Fitting a minibinder to a bacterial DUF5655 protein

A tryptophan on a beta strand, neighbored by tyrosines and polar loops, marks the site used here on a bacterial DUF5655 domain-containing protein. The target sequence may be a single domain of that protein.

Target: MAVDPDHGVEEFFDGSTEGLALYNAVAEAIAGIGAASVRVSKSQIAFRRGRGFAYVWRPGRYVDSQVAAVLSFPLPRHVDSSRFKEVAHPAESVWMHHIELRDVADVDAEVRSWLTEAFNNAD

Starting binder: MTEEEAIKEVEKILKKYIGNEDDAFDYSFFKILFKWMLKEKPGEDPESLLKFMEKLIKERAEELKEEEQ

Structure prediction before any mutation:
């Protein structure tokens, strides 16, 4: 029997109401783009459309960081923006973009545009 | 060891336990996390951090097996 994803998300953010609020902002933005499934694990929450296209994780679980959540998403191109903590190139046609989230307002039209592109590429 | 050498060791650990050819997020995630830890603790022994990373990567590999079911 499958685990209730809402329970898993609450447990993932246990002790961080700020992180949960940031996650909810991301989840709401994605819901406005299209249908996606959610997979919760110890290290990450994945939004999937066949394959994963957006990921939320907590750096404070591993390092001393004031950042409550990081949003990561793959694109087939390197987007040049000062908002990214890092852009990695783990595969030939995949650039993984990592953006630190500090406020729900950070999930804005620009972020939604990037998530839309990642969603469309996931199929 | 150097930072570059240590990152290559993380890649070896990733290939050892996570053998899916398209695990792009996990490869990016664990390498960025390792880089973050190295910067936070510049005097820390890289071998101790690599052991910690191996533990996290093994745990992720077990999760991936469970998700396939």

Every structure here is generated by a model, and every effect on binding is predicted from those structures rather than measured.

The 69-residue binder lays its second helix across the target's strands near Trp57, while its third helix reaches the target's stretch from Arg39 to Gln44. Each round makes several swaps in the baseline, meaning the best design so far, so an outcome belongs to the whole set.

Q: Round 1 makes I32L and L33I in the second helix. Binder Ile32 rests against target Trp57, Glu86 and His98, and binder Leu33 against target Tyr62. What does trading these isomers do?

A: The trade is predicted to be helpful and becomes the baseline. Leu32 keeps the same partners, while Ile33 adds target Trp57. The altered branching may fit the aromatic surface more closely.

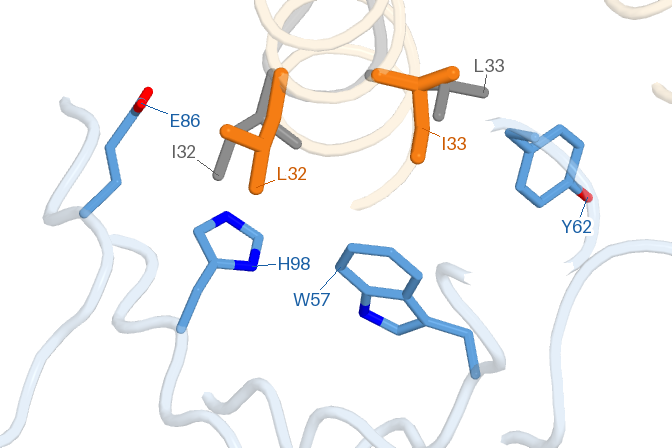
I32L and L33I beside target Trp57, Tyr62, Glu86 and His98, with old side chains gray, new ones orange and target residues blue. Only one of the repeated predictions is pictured each time, with dashes for its possible hydrogen bonds; the text follows the consensus of the predictions, so the two can differ.

Q: Round 2 makes D23H, F25Q and F29M. The binder's loop residue Asp23 hydrogen-bonds to target Tyr55. On the second helix, Phe25 contacts target Gln44, Tyr55, Trp57, Ser72 and Met96, and Phe29 meets target Ser43, Trp57 and Tyr62. How does the design fare?

A: Predicted affinity is higher, and all three swaps stay. His23 has no lasting contact, Gln25 hydrogen-bonds to target Gln44 while lying against Tyr55 and Met96, and Met29 meets target Gln44 and Trp57. Binder Asn20 and Tyr27 also engage target Pro90. Flexible side chains may suit this partly polar patch better than rings do.

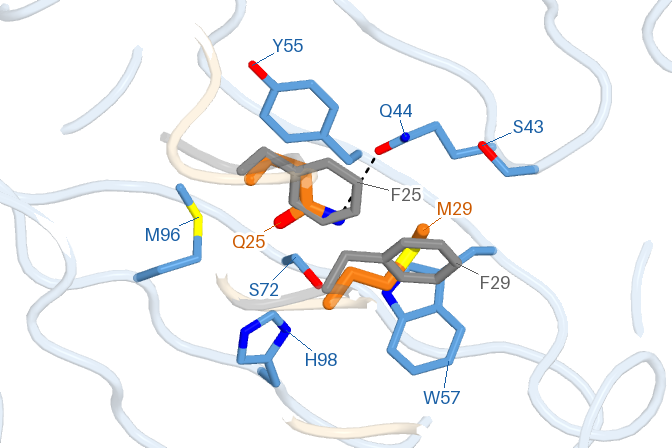
F25Q and F29M near target Gln44, Tyr55, Trp57 and Met96.

Q: Binder Asp26 hydrogen-bonds to target Gln44, Met29 touches target Gln44 and Trp57, and third-helix Glu59 forms a salt bridge with target Lys42. What follows from D26T, M29Q and E59D in round 3?

A: The variant scores below the baseline and is dropped. Thr26 only grazes target Gln44 and Asp59 loses the salt bridge, probably being too short. Gln29 gains a hydrogen bond to the backbone of target Ser43, which apparently does not compensate.

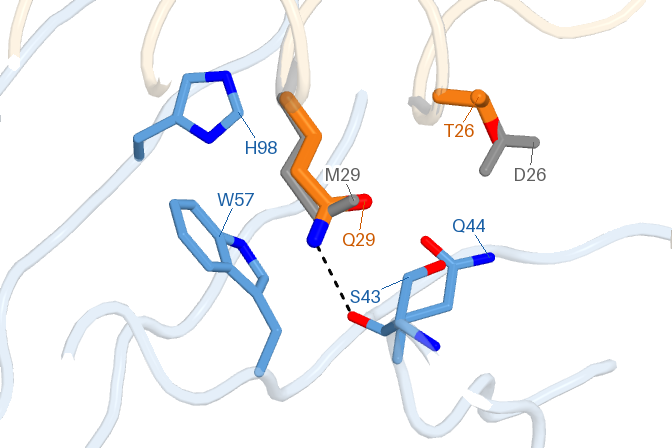
M29Q and D26T with target Ser43, Gln44 and Trp57.

Q: Round 4 brings Q25Y, M29D and L32W. Binder Gln25 hydrogen-bonds to target Gln44, while binder Met29 and Leu32 both lean on target Trp57. Where does this set rank?

A: It ranks far worse, so the baseline stands. Tyr25 and Trp32 reach additional target residues, but the hydrogen bond from position 25 is gone and Asp29 makes only glancing contacts. Partly burying a carboxylate without a firm partner is a plausible cost.

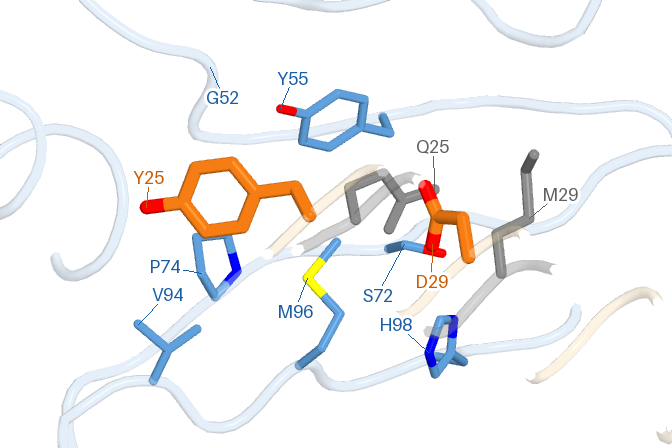
Q25Y and M29D among target Tyr55, Ser72, Met96 and His98.

Q: Round 5 pairs I33M with E67Y. Binder Ile33 touches target Trp57 and Tyr62, and Glu67, late in the third helix, forms a salt bridge with target Arg39. What happens to predicted affinity?

A: It is lower, and neither swap is kept. Met33 meets the same rings, and Tyr67 still lies against target Arg39 but cannot pair with its charge. The lost salt bridge may be responsible.

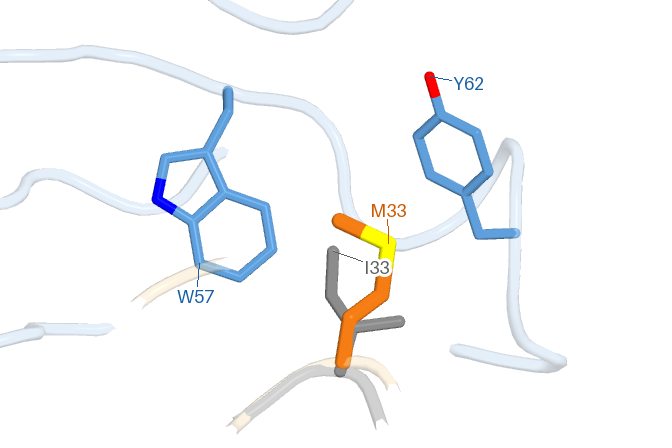
I33M next to target Trp57 and Tyr62.

Q: Binder Trp36, on the second helix, covers target Pro59, Val63 and Lys85, while third-helix Arg60 skims target Ser41, Ser43 and Gln44. How do W36F and R60L do in round 6?

A: They give a poorer predicted binder and are set aside. Phe36 retains target Val63 and Lys85 but loses Pro59, and Leu60 merely brushes target Ser43. The smaller rigid ring perhaps gives up surface without being able to reach a replacement.

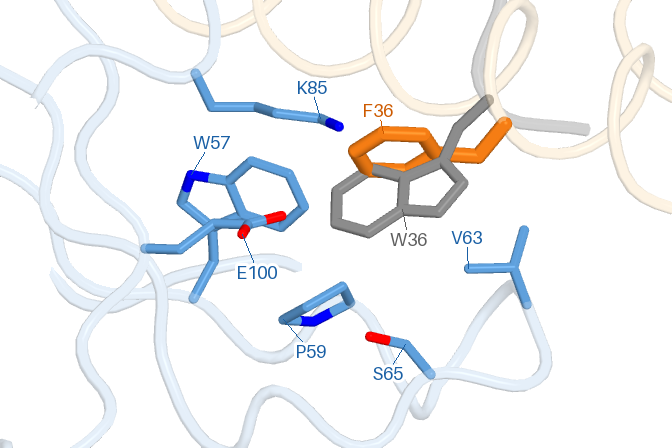
W36F with target Trp57, Pro59, Val63 and Lys85.

Q: Round 7 makes S28A, W36M and F52K. Binder Ser28 touches target Met96 and hydrogen-bonds to His98, Trp36 covers target Pro59, Val63 and Lys85, and third-helix Phe52 has no stable target contact. What is the result?

A: This design scores above the baseline and replaces it. Ala28 keeps target Met96 but gives up the hydrogen bond, Met36 meets target Trp57 and Val63, and Lys52 stays off the interface. Methionine may bend toward Trp57 in a way phenylalanine cannot, though its share of the gain is unknown.

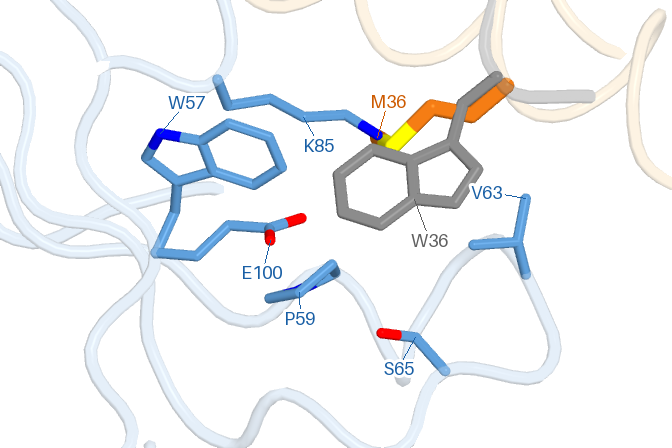
W36M with target Trp57, Pro59, Val63 and Lys85.

Q: Round 8 tries E21F, F30L and I33L. In the binder, loop residue Glu21 grazes target Ala91 and Glu92, Phe30 grazes target Ser43, and Ile33 sits against target Trp57 and Tyr62. How does the variant compare?

A: It ranks worse and is discarded. Phe21 contacts target Ala91, Leu30 has no steady partner, and Leu33 keeps both target rings. However, binder Met36 loses target Trp57 and binder Met37 loses target Tyr62, suggesting less snug packing farther along the helix.

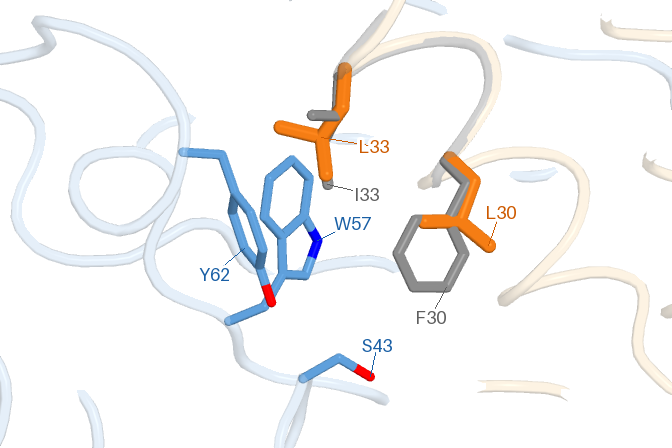
I33L and F30L near target Ser43, Trp57 and Tyr62.

Q: Binder Tyr27 lies on target Pro90, Glu63 hydrogen-bonds to the backbone of target Lys42, and Glu67 pairs with target Arg39. What comes of Y27R, E63L and E67P in round 9?

A: Predicted affinity is far lower, leaving the baseline in place. Arg27 hydrogen-bonds to the backbone of target Pro90, but binder Asn20 loses its own bond there, and Leu63 and Pro67 both disengage. Losing the third helix's polar anchors probably matters, and proline may also fray the helix end.

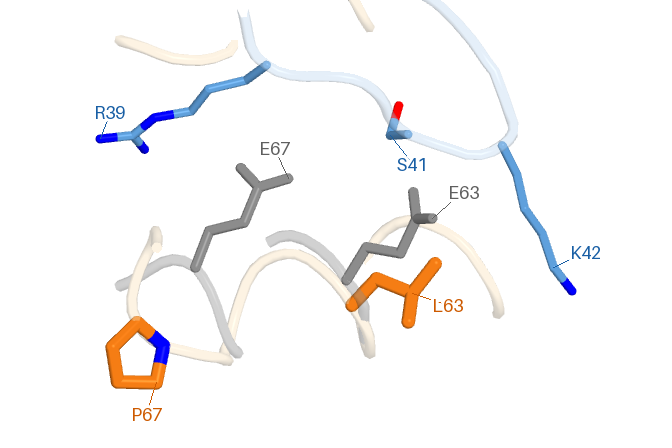
E63L and E67P facing target Arg39, Ser41 and Lys42.

Q: Round 10 combines F30D and I33Y. Binder Phe30 lightly touches target Ser43, and Ile33 contacts target Trp57 and Tyr62. What do an acid and a ring do here?

A: Together they are predicted to be very harmful and are rejected. Asp30 grazes target Tyr62, while Tyr33 adds target Pro59 and a hydrogen bond to the Arg58 backbone. Binder Met29, Met37 and Glu63 all lose interactions, so the larger ring may be shifting the binder.

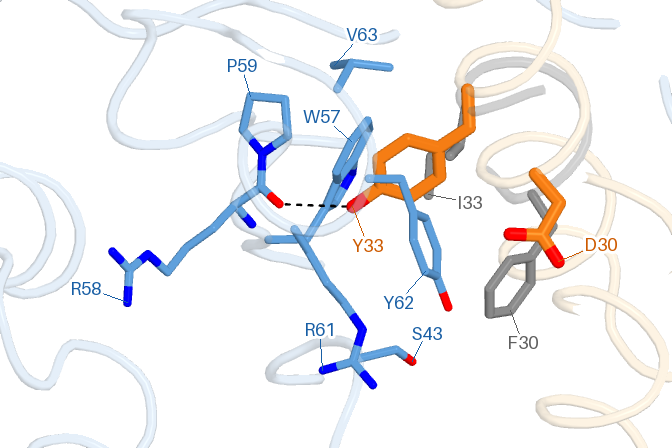
I33Y and F30D among target Trp57, Arg58, Pro59 and Tyr62.

Q: Round 11 makes N20D, A28I and R60M. The binder's loop residue Asn20 hydrogen-bonds to the backbone of target Pro90, Ala28 touches target Met96, and Arg60 skims the target around Ser43. Which way does the ranking move?

A: The variant is a much poorer predicted binder and is not kept. Asp20 loses the bond, as expected if it requires asparagine's amide donor. Met60 meets target Ser43, and Ile28 moves onto target Pro90 while binder Ala24 and Tyr27 leave it, which suggests crowding.

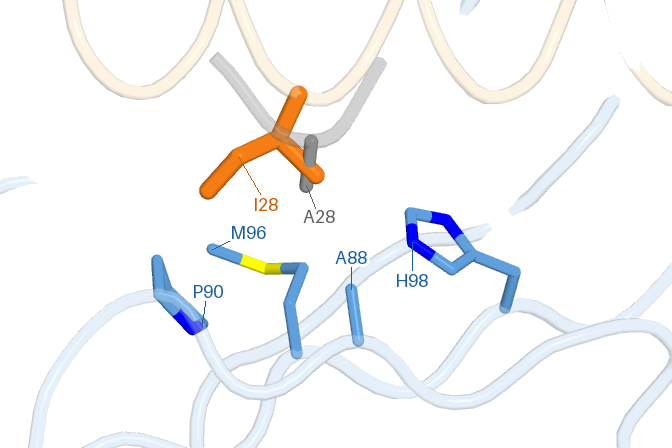
A28I beside target Ala88, Pro90, Met96 and His98.

Q: Binder Gln25 hydrogen-bonds to target Gln44, and Leu32 rests on target Trp57, Glu86 and His98. How does round 12, with Q25M and L32Q, turn out?

A: It scores below the baseline, which stays. Met25 touches target Tyr55, Ser72 and Met96 but loses the Gln44 bond. Gln32 hydrogen-bonds to target His98, yet places a polar amide against Trp57. The earlier arrangement of polar and nonpolar side chains seems the better match.

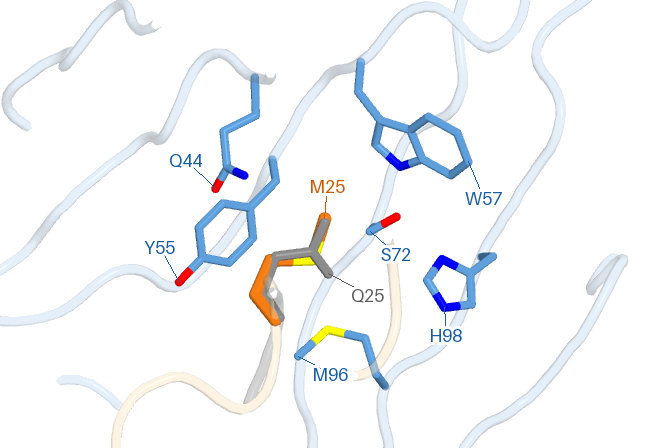
Q25M near target Gln44, Tyr55, Ser72 and Met96.

Q: Round 13 makes Y27W and E40M. Binder Tyr27 lies on target Pro90, and second-helix Glu40 hydrogen-bonds to the backbone of target Asp64, close to that residue's negative charge. What is the net effect?

A: The pair is predicted to be harmful and is dropped. Trp27 only brushes target Pro90. Met40 stays against target Val63 and Asp64, shedding both the like charge and the hydrogen bond. Any relief from repulsion appears too small to offset the losses.

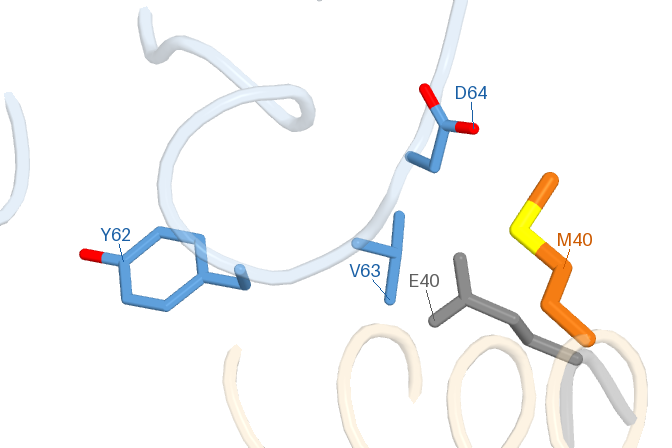
E40M alongside target Tyr62, Val63 and Asp64.

Q: Round 14 introduces A24I and Q25Y early in the second helix. Binder Ala24 touches target Pro90 and Val94, and Gln25 hydrogen-bonds to target Gln44. How do larger side chains fare?

A: Predicted affinity is lower, and the baseline holds. Ile24 adds target Ala91, and Tyr25 hydrogen-bonds to target Trp57 instead of Gln44. Binder Asn20 and Tyr27 lose target Pro90, so the added bulk may unseat its neighbors.

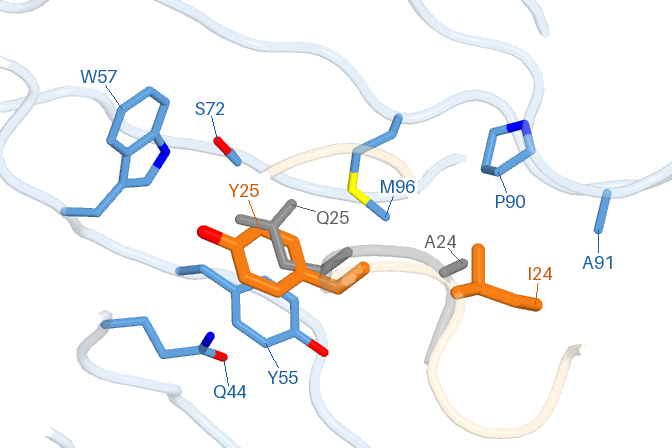
Q25Y and A24I with target Gln44, Trp57, Pro90 and Ala91.

Q: Binder Ile33 meets target Trp57 and Tyr62, and Lys35 forms a salt bridge with target Glu86. What do I33W and K35R yield in round 15?

A: The design ranks far worse, and neither swap carries forward. Arg35 preserves the salt bridge, and Trp33 adds a hydrogen bond to the backbone of target Pro59. Meanwhile binder Met36 loses target Trp57 and Val63, and binder Met37 loses target Tyr62. As with tyrosine, a big ring here probably pries the helix away.

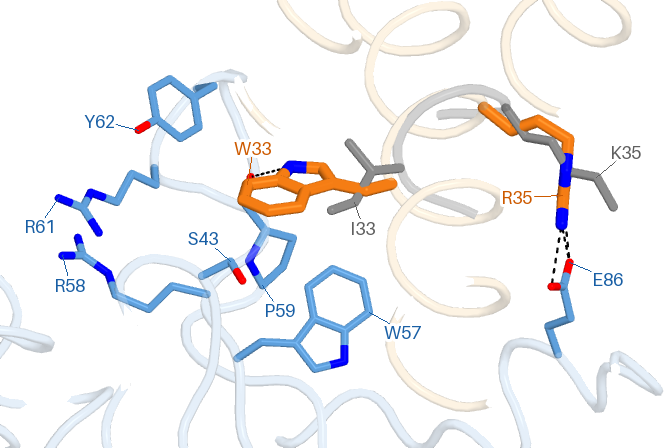
I33W and K35R near target Trp57, Pro59, Tyr62 and Glu86.

Q: Round 16 makes Q25F, Y27K and M36W. Binder Gln25 hydrogen-bonds to target Gln44, Tyr27 lies on target Pro90, and Met36 meets target Trp57 and Val63. Where does this combination land?

A: It is a poorer predicted binder, so the baseline is unchanged. Phe25 and Trp36, both starting residues, contact more of the target, but the Gln44 bond from position 25 disappears. Lys27 scarcely reaches target Pro90, and binder Asn20 loses its bond there. These losses may outweigh the broader aromatic contact.

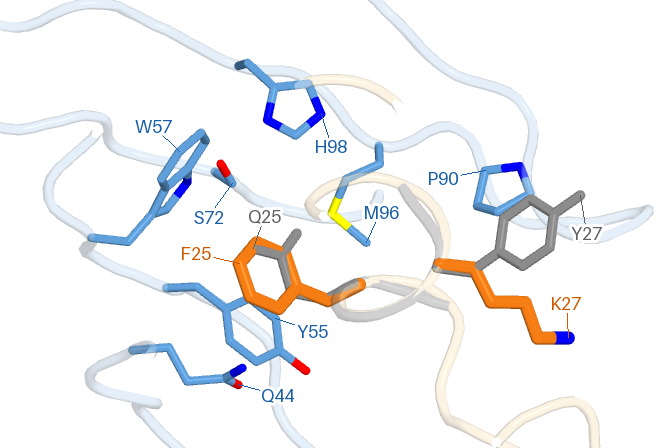
Q25F and Y27K among target Gln44, Tyr55, Trp57 and Pro90.

The best design overall comes from round 7 and ranks far better than the start, with a confidently predicted interface. It carries D23H, F25Q, S28A, F29M, I32L, L33I, W36M and F52K.

Final binder: MTEEEAIKEVEKILKKYIGNEDHAQDYAMFKLIFKMMLKEKPGEDPESLLKKMEKLIKERAEELKEEEQ

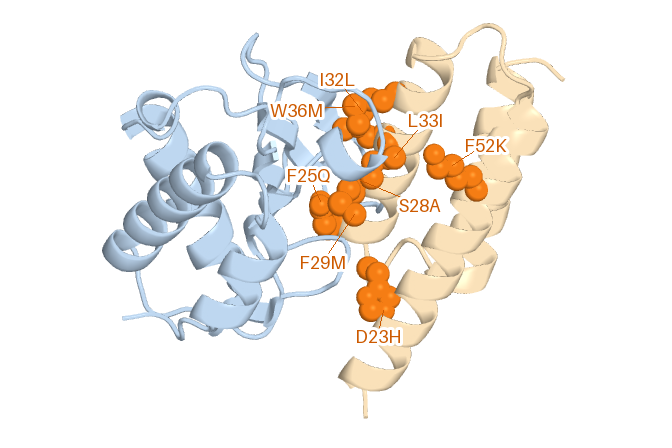
The whole final complex, with the target pale blue, the binder pale orange and side chains that differ from the start as orange spheres.

For this target, the predictions favor a helix that surrounds Trp57 with medium-sized nonpolar side chains: binder Met29, Leu32, Ile33 and Met36. Binder Met37 and Leu56 extend that surface onto target Tyr62. Small residues at binder positions 24 and 28 appear to leave room for Asn20 and Tyr27 to engage target Pro90.

Around this core, the favored design has specific polar partners. Binder Gln25 and Asp26 hydrogen-bond to target Gln44, binder Lys35 pairs with target Glu86, and binder Glu67 pairs with target Arg39. Binder Glu40 and Glu63 hydrogen-bond to the backbone of target loops.

Because the swaps always come in groups, each preference is an inference. The predictions argue most strongly against sets that put a large ring at binder position 33, an acid at 29 or bulk at 28, or that strip the glutamates from 63 and 67. They favor keeping the whole helix seated over enlarging a side chain at its neighbors' expense.